Researcher: A tryptophan sits on a helix at the binding site of this bacterial riboflavin biosynthesis protein. Here are the sequences.

Target: MQTGSDARSGSSGNAGLHLPVTVGKHPHLDGSVALTIGNFDGVHLGHRALVERCRSCVGSGGKVVALAFHPHAMVTLNPEHAPEQIEPFAVRRQRLLALGADEVIELTPTAELLSQSPQSFVDHLVDTYQPGVIVEGHDFHFGKRRAGTPTVLRELAGLRGVEVEIVRPVEVSLTDQSIVTASSTMTRWLLQRGRVRDAAFVLGRMHELVGQVVKGDQIGRSIGFRTANVGTESMLPRDGVYGAVVTLPDGARVGGAVNIGGRPTVQGTDRRAEVHLIDLDGAPLTLLGDLPEYGWPITVGLVGWVRDQVKFDSVEMLSGQLGRDVKRVAGMVGPLMKQATQGATG

Starting minibinder: MDEELFKEFKELFGFVYDALDSDDIEESYQILKMILKELGLEITKEQFEKLKEAYDEFYGEYIDVFKNSEEMAKYFLDIILEILEEEEE

A model of the two together, with the target as the first chain:
Amino acid sequence: MQTGSDARSGSSGNAGLHLPVTVGKHPHLDGSVALTIGNFDGVHLGHRALVERCRSCVGSGGKVVALAFHPHAMVTLNPEHAPEQIEPFAVRRQRLLALGADEVIELTPTAELLSQSPQSFVDHLVDTYQPGVIVEGHDFHFGKRRAGTPTVLRELAGLRGVEVEIVRPVEVSLTDQSIVTASSTMTRWLLQRGRVRDAAFVLGRMHELVGQVVKGDQIGRSIGFRTANVGTESMLPRDGVYGAVVTLPDGARVGGAVNIGGRPTVQGTDRRAEVHLIDLDGAPLTLLGDLPEYGWPITVGLVGWVRDQVKFDSVEMLSGQLGRDVKRVAGMVGPLMKQATQGATG
Amino acid sequence: MDEELFKEFKELFGFVYDALDSDDIEESYQILKMILKELGLEITKEQFEKLKEAYDEFYGEYIDVFKNSEEMAKYFLDIILEILEEEEE
């Protein structure tokens, strides 16, 4: 079973600009293949460190290959306890490519794959990908009964002339000043508790609900805000009201007050995301160009917690509270939308 | 056993299991400590190591004993409470 990967501490930019250039720390690996294996769910700062170390090992002329398990191995082994994915696999793939991976290969964790001996697994990797180096976190385990450890990986890969680089965990400070390891499990927990700002520290970016606007209920339309009901496979955080930066299909960004809430169903609770669109001044957005009522792509970047859900006795009370929420959200997201506009061309 | 505690624990058991299944001991402890604190429970590193040992034994020996997630959640909550009670004597 594959667990989350670790990352090296303190990834810095341009460290080589002031020194005589020795291409990478591993001149004998320049131009070869670096392989890293994991779930990469969330593509958090630890995953970034793995991809960056791969590039450091093989240089600009080398190839960085990420082998990404999807779905999570627990879906095969014990589906009732499989963790919720942080984001759709297509988004995960795009993020890994943007970090500098040249190729992202999806591995389906079949029972056959999960039952391989450590030696069989390593031999398959080497035969298939011919890597010069394999880059992993210190917590990487593989093979049947997780018998494959980083030490075993180094031994088995070494017999095949393949180097192994073990990357140290990336630690981040949260808003309560605690220091935690960046991981997919920590991200899921923080989101479950509504701590989207802390999740962003672990991820190195806002957690995003990626999906499409779907047909919603009537009530939101009666209160004067353009409402987008978001159909998404992204993990929804704890129920409540959040401030958000919303990206529209043309790349334009607006503010959003996001309500995450559940409805009882026959099977339990059906959780939903409803976004009330706002401009930088906190006024409702009622015009979105030629966009239809629903059926268009939307990305909702969660910035911070606003409040718990409250049940209201009337539409008037709901509308009043939403007006107050929108003003708070405008103050929360205004600076971020200006920064995002300056940096987010493409 | 508090029925309300079990109800809350069951809702969080997926995260407990996810944390215990991690091979990074420090990460597992950090996350589990956070989860249990939400339930009003405090766990030391030493107590966590006992729990992790029980999880490793469960995974290797007993994974097919339980028919459903509720039975598994109850099993682990009982172990946690037993470990925590050892320190109060």

How do they meet?

Modeller: The target's W189 contacts the binder's first two helices. Nearby are target T185, R188 and R193, while M74, H81 and R146 meet other parts of the binder. All structures and binding changes here are computed, with no measurement to confirm them.

Researcher: The first candidate has the binder replacements D18→E/S22→M. How does it fare?

Modeller: It is predicted to bind better and becomes the best design so far. On helix 1, E18 keeps the aspartate's hydrogen bond to target T185 and salt bridge to R188. M22 packs against T185, where serine had no steady contact. Either replacement could be responsible.

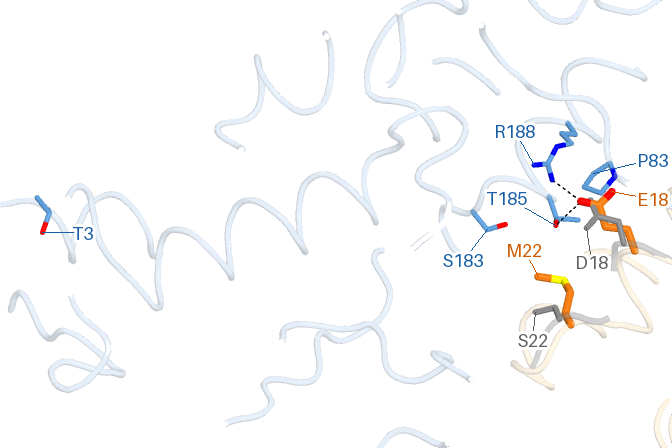
D18→E/S22→M near target T185 and R188, with old side chains gray, new ones orange and target residues blue. Throughout, dashed lines are the polar contacts of just the one model drawn; the text counts only contacts that most of the models share.

Researcher: What about D21→Y/D24→S/Q30→V?

Modeller: Predicted binding is worse. Y21 lies against target M74 and L77 but gives up the salt bridge to R146. The loop's S24 loses a hydrogen bond to target H138, and helix 2's V30 loses one to the T181 backbone. The added packing apparently cannot cover these polar losses.

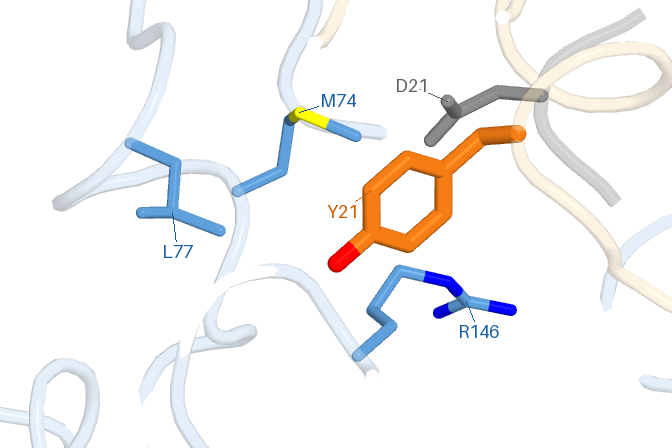
D21→Y beside target M74, L77 and R146.

Researcher: And Y17→T/E18→H/D24→Y/E27→N?

Modeller: This candidate is predicted to bind far worse, with no reliable placement on the target. It removes the side chains that hydrogen bonded to target N78, T185, H138 and S183, along with the charge pairing with R188. Their separate costs are unknown.

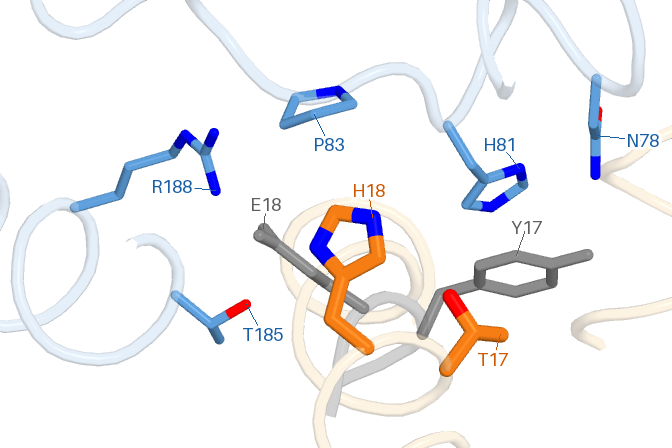
E18→H/Y17→T near target N78, H81, T185 and R188.

Researcher: How does D21→F/Q47→S do?

Modeller: Worse, by prediction. F21 rests on target M74 and R146, without the aspartate's salt bridge or backbone hydrogen bond to R146. Binder L12 also leaves W189. Position 47, on helix 3, has no steady contact either way, so F21 is the likelier cause.

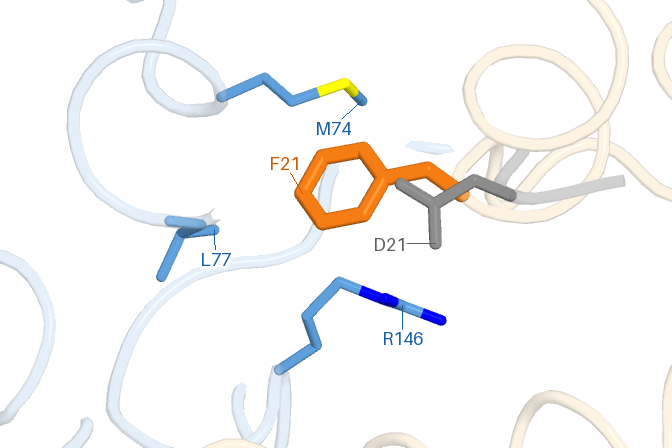
D21→F beside target M74, L77 and R146.

Researcher: What happens with D23→E/S69→M/E88→N?

Modeller: The prediction is better binding, and all three carry forward. In the loop, E23 keeps the salt bridge to target R146, though not the hydrogen bond to H141. On helix 4, M69 packs against target H81, which serine only grazed, while position 88 stays off the interface. The new packing may help, although binder F13 and Y17 lose contacts.

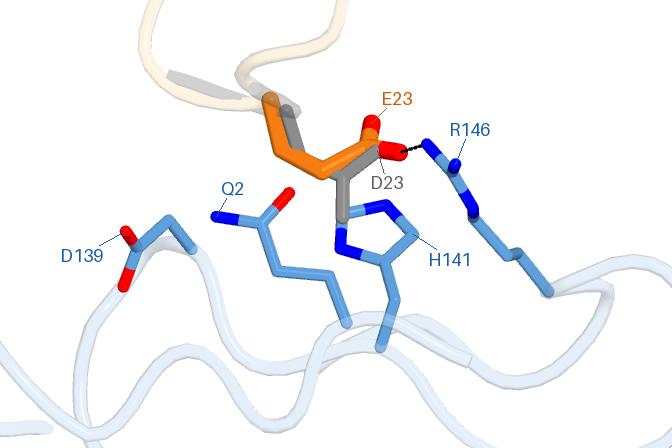
D23→E near target H141 and R146.

Researcher: Then D21→F/Q30→N?

Modeller: It is expected to bind far worse. F21 touches only target M74, and both binder positions 21 and 23 lose their salt bridges to R146. N30 drops the hydrogen bond to the target's T181 backbone, perhaps because asparagine is shorter than glutamine.

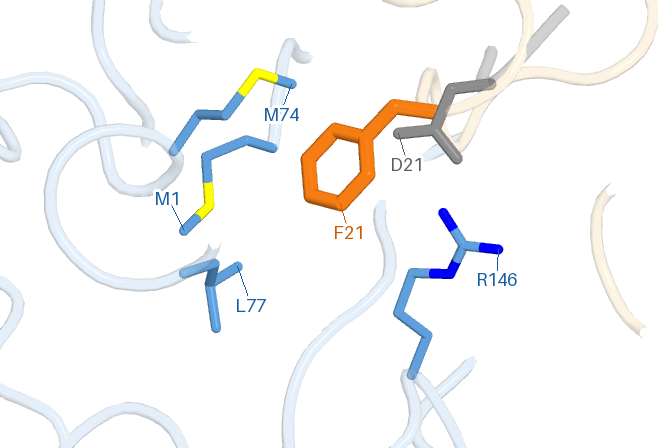
D21→F with target M74, L77 and R146.

Researcher: What of L12→Q/D21→F/S28→A/I31→V?

Modeller: This one is predicted to bind better, making it the best design so far. The binder shifts, and F21 now packs against target M74, L77 and N78. Q12 trades packing on target W189 for a hydrogen bond to it, and touches R193. V31 loosens its hold on target T185 and M186, and position 28 remains without steady contact. Positions 21 and 23 again lose their salt bridges to R146, so phenylalanine's value seems to depend on the accompanying replacements and the pose.

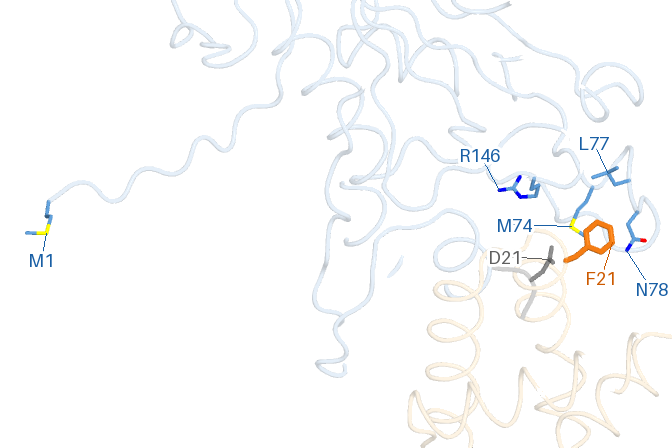
D21→F among target M74, L77, N78 and R146.

Researcher: And Q12→E/E18→R/M22→E/V31→R?

Modeller: Far worse binding is predicted, and no dependable pose emerges. R18 would put a positive charge by target R188, and R31 a long, charged side chain by M186. M22's packing on target H72 and M74 and Q12's bond to W189 are also at stake, so no single cause stands out.

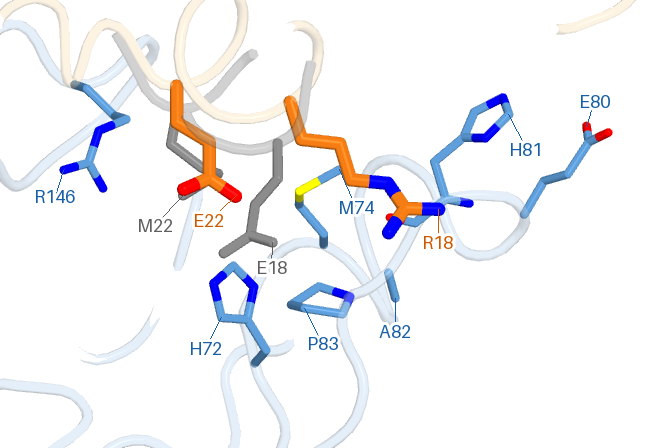
M22→E/E18→R laid onto the earlier design's pose, near target H72, M74, P83 and R146.

Researcher: How about F21→N/E27→D/G60→E?

Modeller: The candidate is predicted to bind far worse. The small, polar N21 abandons the patch around target M74 and L77. D27 exchanges hydrogen bonds with target S183 and T185 for bonds to H138 and T181, close to the like charge of D139. Position 60 makes no steady contact. Lost packing and repulsion could both contribute.

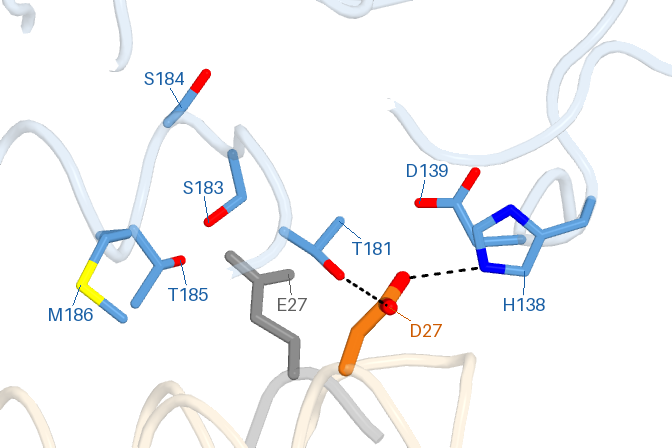
E27→D near target H138, D139, T181, S183 and T185.

Researcher: What does F21→W/V31→E/M69→R give?

Modeller: Much worse predicted binding, with the placement uncertain. Tryptophan may be too bulky for phenylalanine's spot by target M74. E31 would bring charge beside target M186, and R69 replaces the methionine lying against H81. These effects cannot be separated.

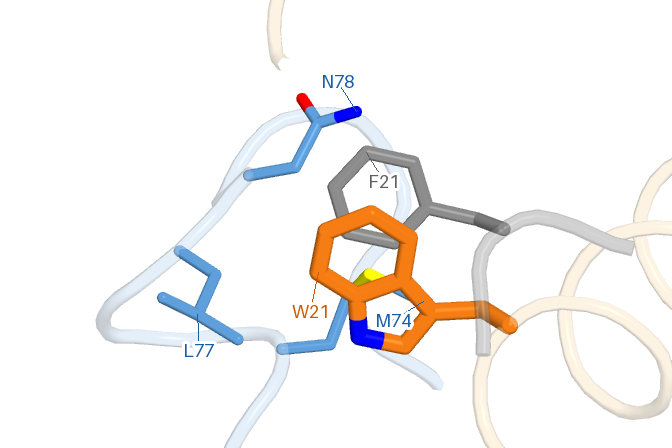
F21→W beside target M74, L77 and N78.

Researcher: And Q47→S/L77→F in the binder?

Modeller: Predicted binding is about the same, so neither is kept. These positions, on helices 3 and 4, make no steady contact before or after. Binder Y17 picks up packing on target M74, with no evident benefit.

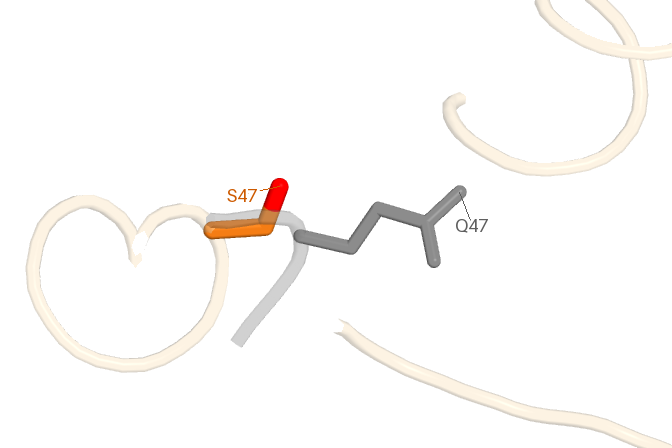
Q47→S, with no target residue close enough to draw.

Researcher: What about E23→Q/D24→A/K37→L?

Modeller: It is predicted to bind about equally well, and the best design so far stands. Q23 gains packing on target R146, while A24 loses a salt bridge to it and L37 a hydrogen bond to S178. Binder V31 reaches W189 as E27 sheds contacts. The changes may offset one another.

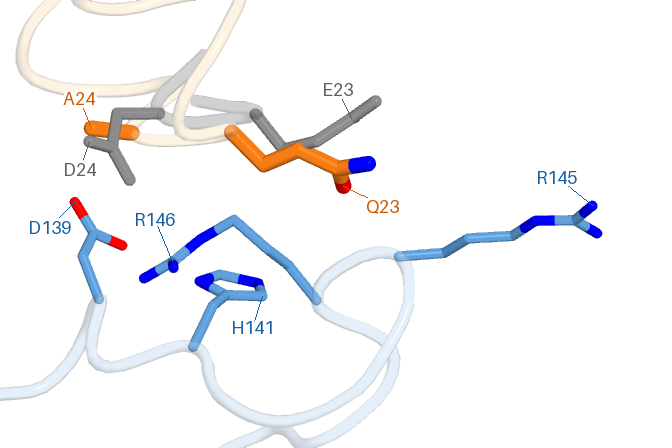
E23→Q/D24→A near target D139, H141 and R146.

Researcher: How does Q12→I/M34→V/E38→N fare?

Modeller: It is predicted to bind far worse and finds no convincing pose. All three original residues touched target W189. Isoleucine cannot make Q12's hydrogen bond, valine has less reach than M34, and asparagine lacks the charge E38 paired with target R193 and R195. Together they probably undermine the region around the tryptophan.

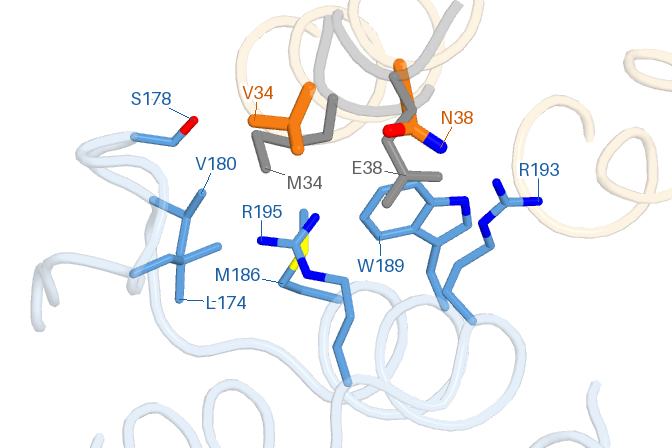
M34→V/E38→N around target M186, W189, R193 and R195.

Researcher: And E27→T/M34→L/K45→R?

Modeller: Better binding is predicted, and these replacements are kept. T27 packs on target T185 without the glutamate's hydrogen bonds. L34 retains target M186 and W189 but releases S178 and V180, and position 45 stays clear. Binder F21 gains target H72 and a backbone hydrogen bond to R146 while leaving N78. With gains and losses mixed, the contacts do not clearly explain the improvement.

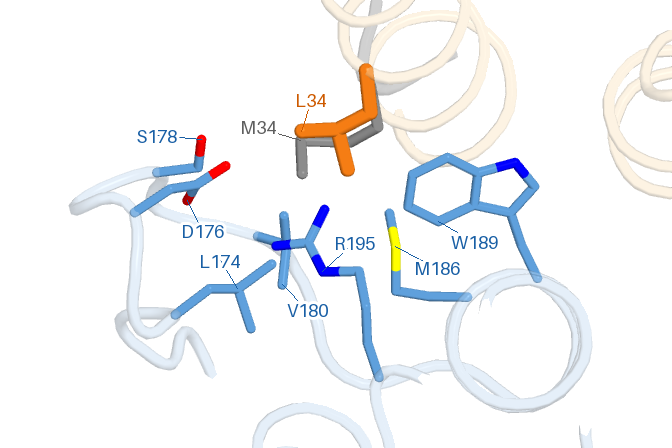
M34→L near target V180, M186 and W189.

Researcher: What about Q12→R/E18→R/I35→V?

Modeller: Predicted binding is far worse. The pose shifts, with R12 near target R193 and R18 near R188, replacing a hydrogen bond to W189 and a salt bridge to R188 with likely repulsion. The shorter V35 only brushes W189, where isoleucine packed against it.

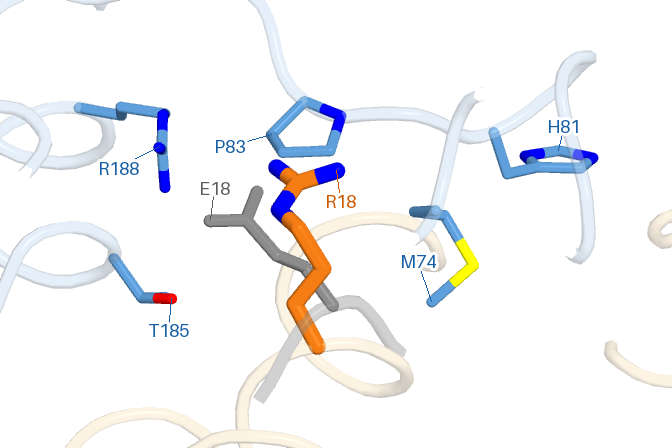
E18→R near target P83, T185 and R188.

Researcher: Which design is best overall?

Modeller: The one completed by E27→T/M34→L/K45→R. It is predicted to bind far better than the start, with a confidently modelled interface.

Final sequence: MDEELFKEFKEQFGFVYEALFMEDIETAYQVLKLILKELGLEITREQFEKLKEAYDEFYGEYIDVFKNMEEMAKYFLDIILEILEEENE

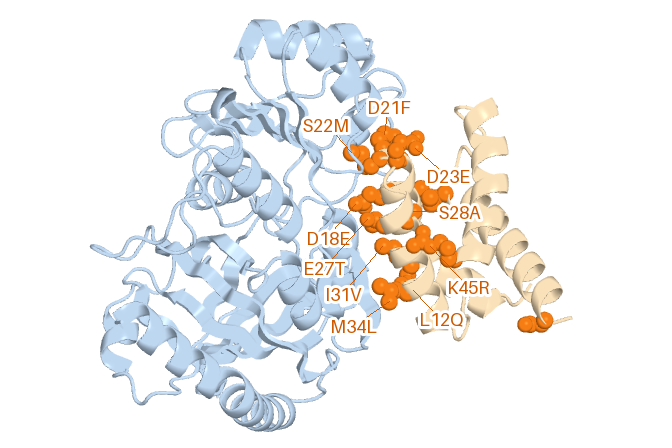
The final complex, with the target pale blue, the binder pale orange and side chains that differ from the start as orange spheres.

Researcher: What does this target want from a binder?

Modeller: The predictions favor nonpolar binder residues around target W189, namely F15, V31, L34 and I35, with Q12 hydrogen bonding to it. They favor acidic side chains at binder 18 and 38, facing target R188 and R193, and glutamine at 30 to reach the T181 backbone. Binder Y17, F21 and M69 cover the region around target M74 and H81, though F21 comes out ahead only with certain companions.

They disfavor candidates with arginine facing the target's arginines, charge at binder 31, or valine at 34 or 35. Every replacement came in a group, so these preferences remain inferences.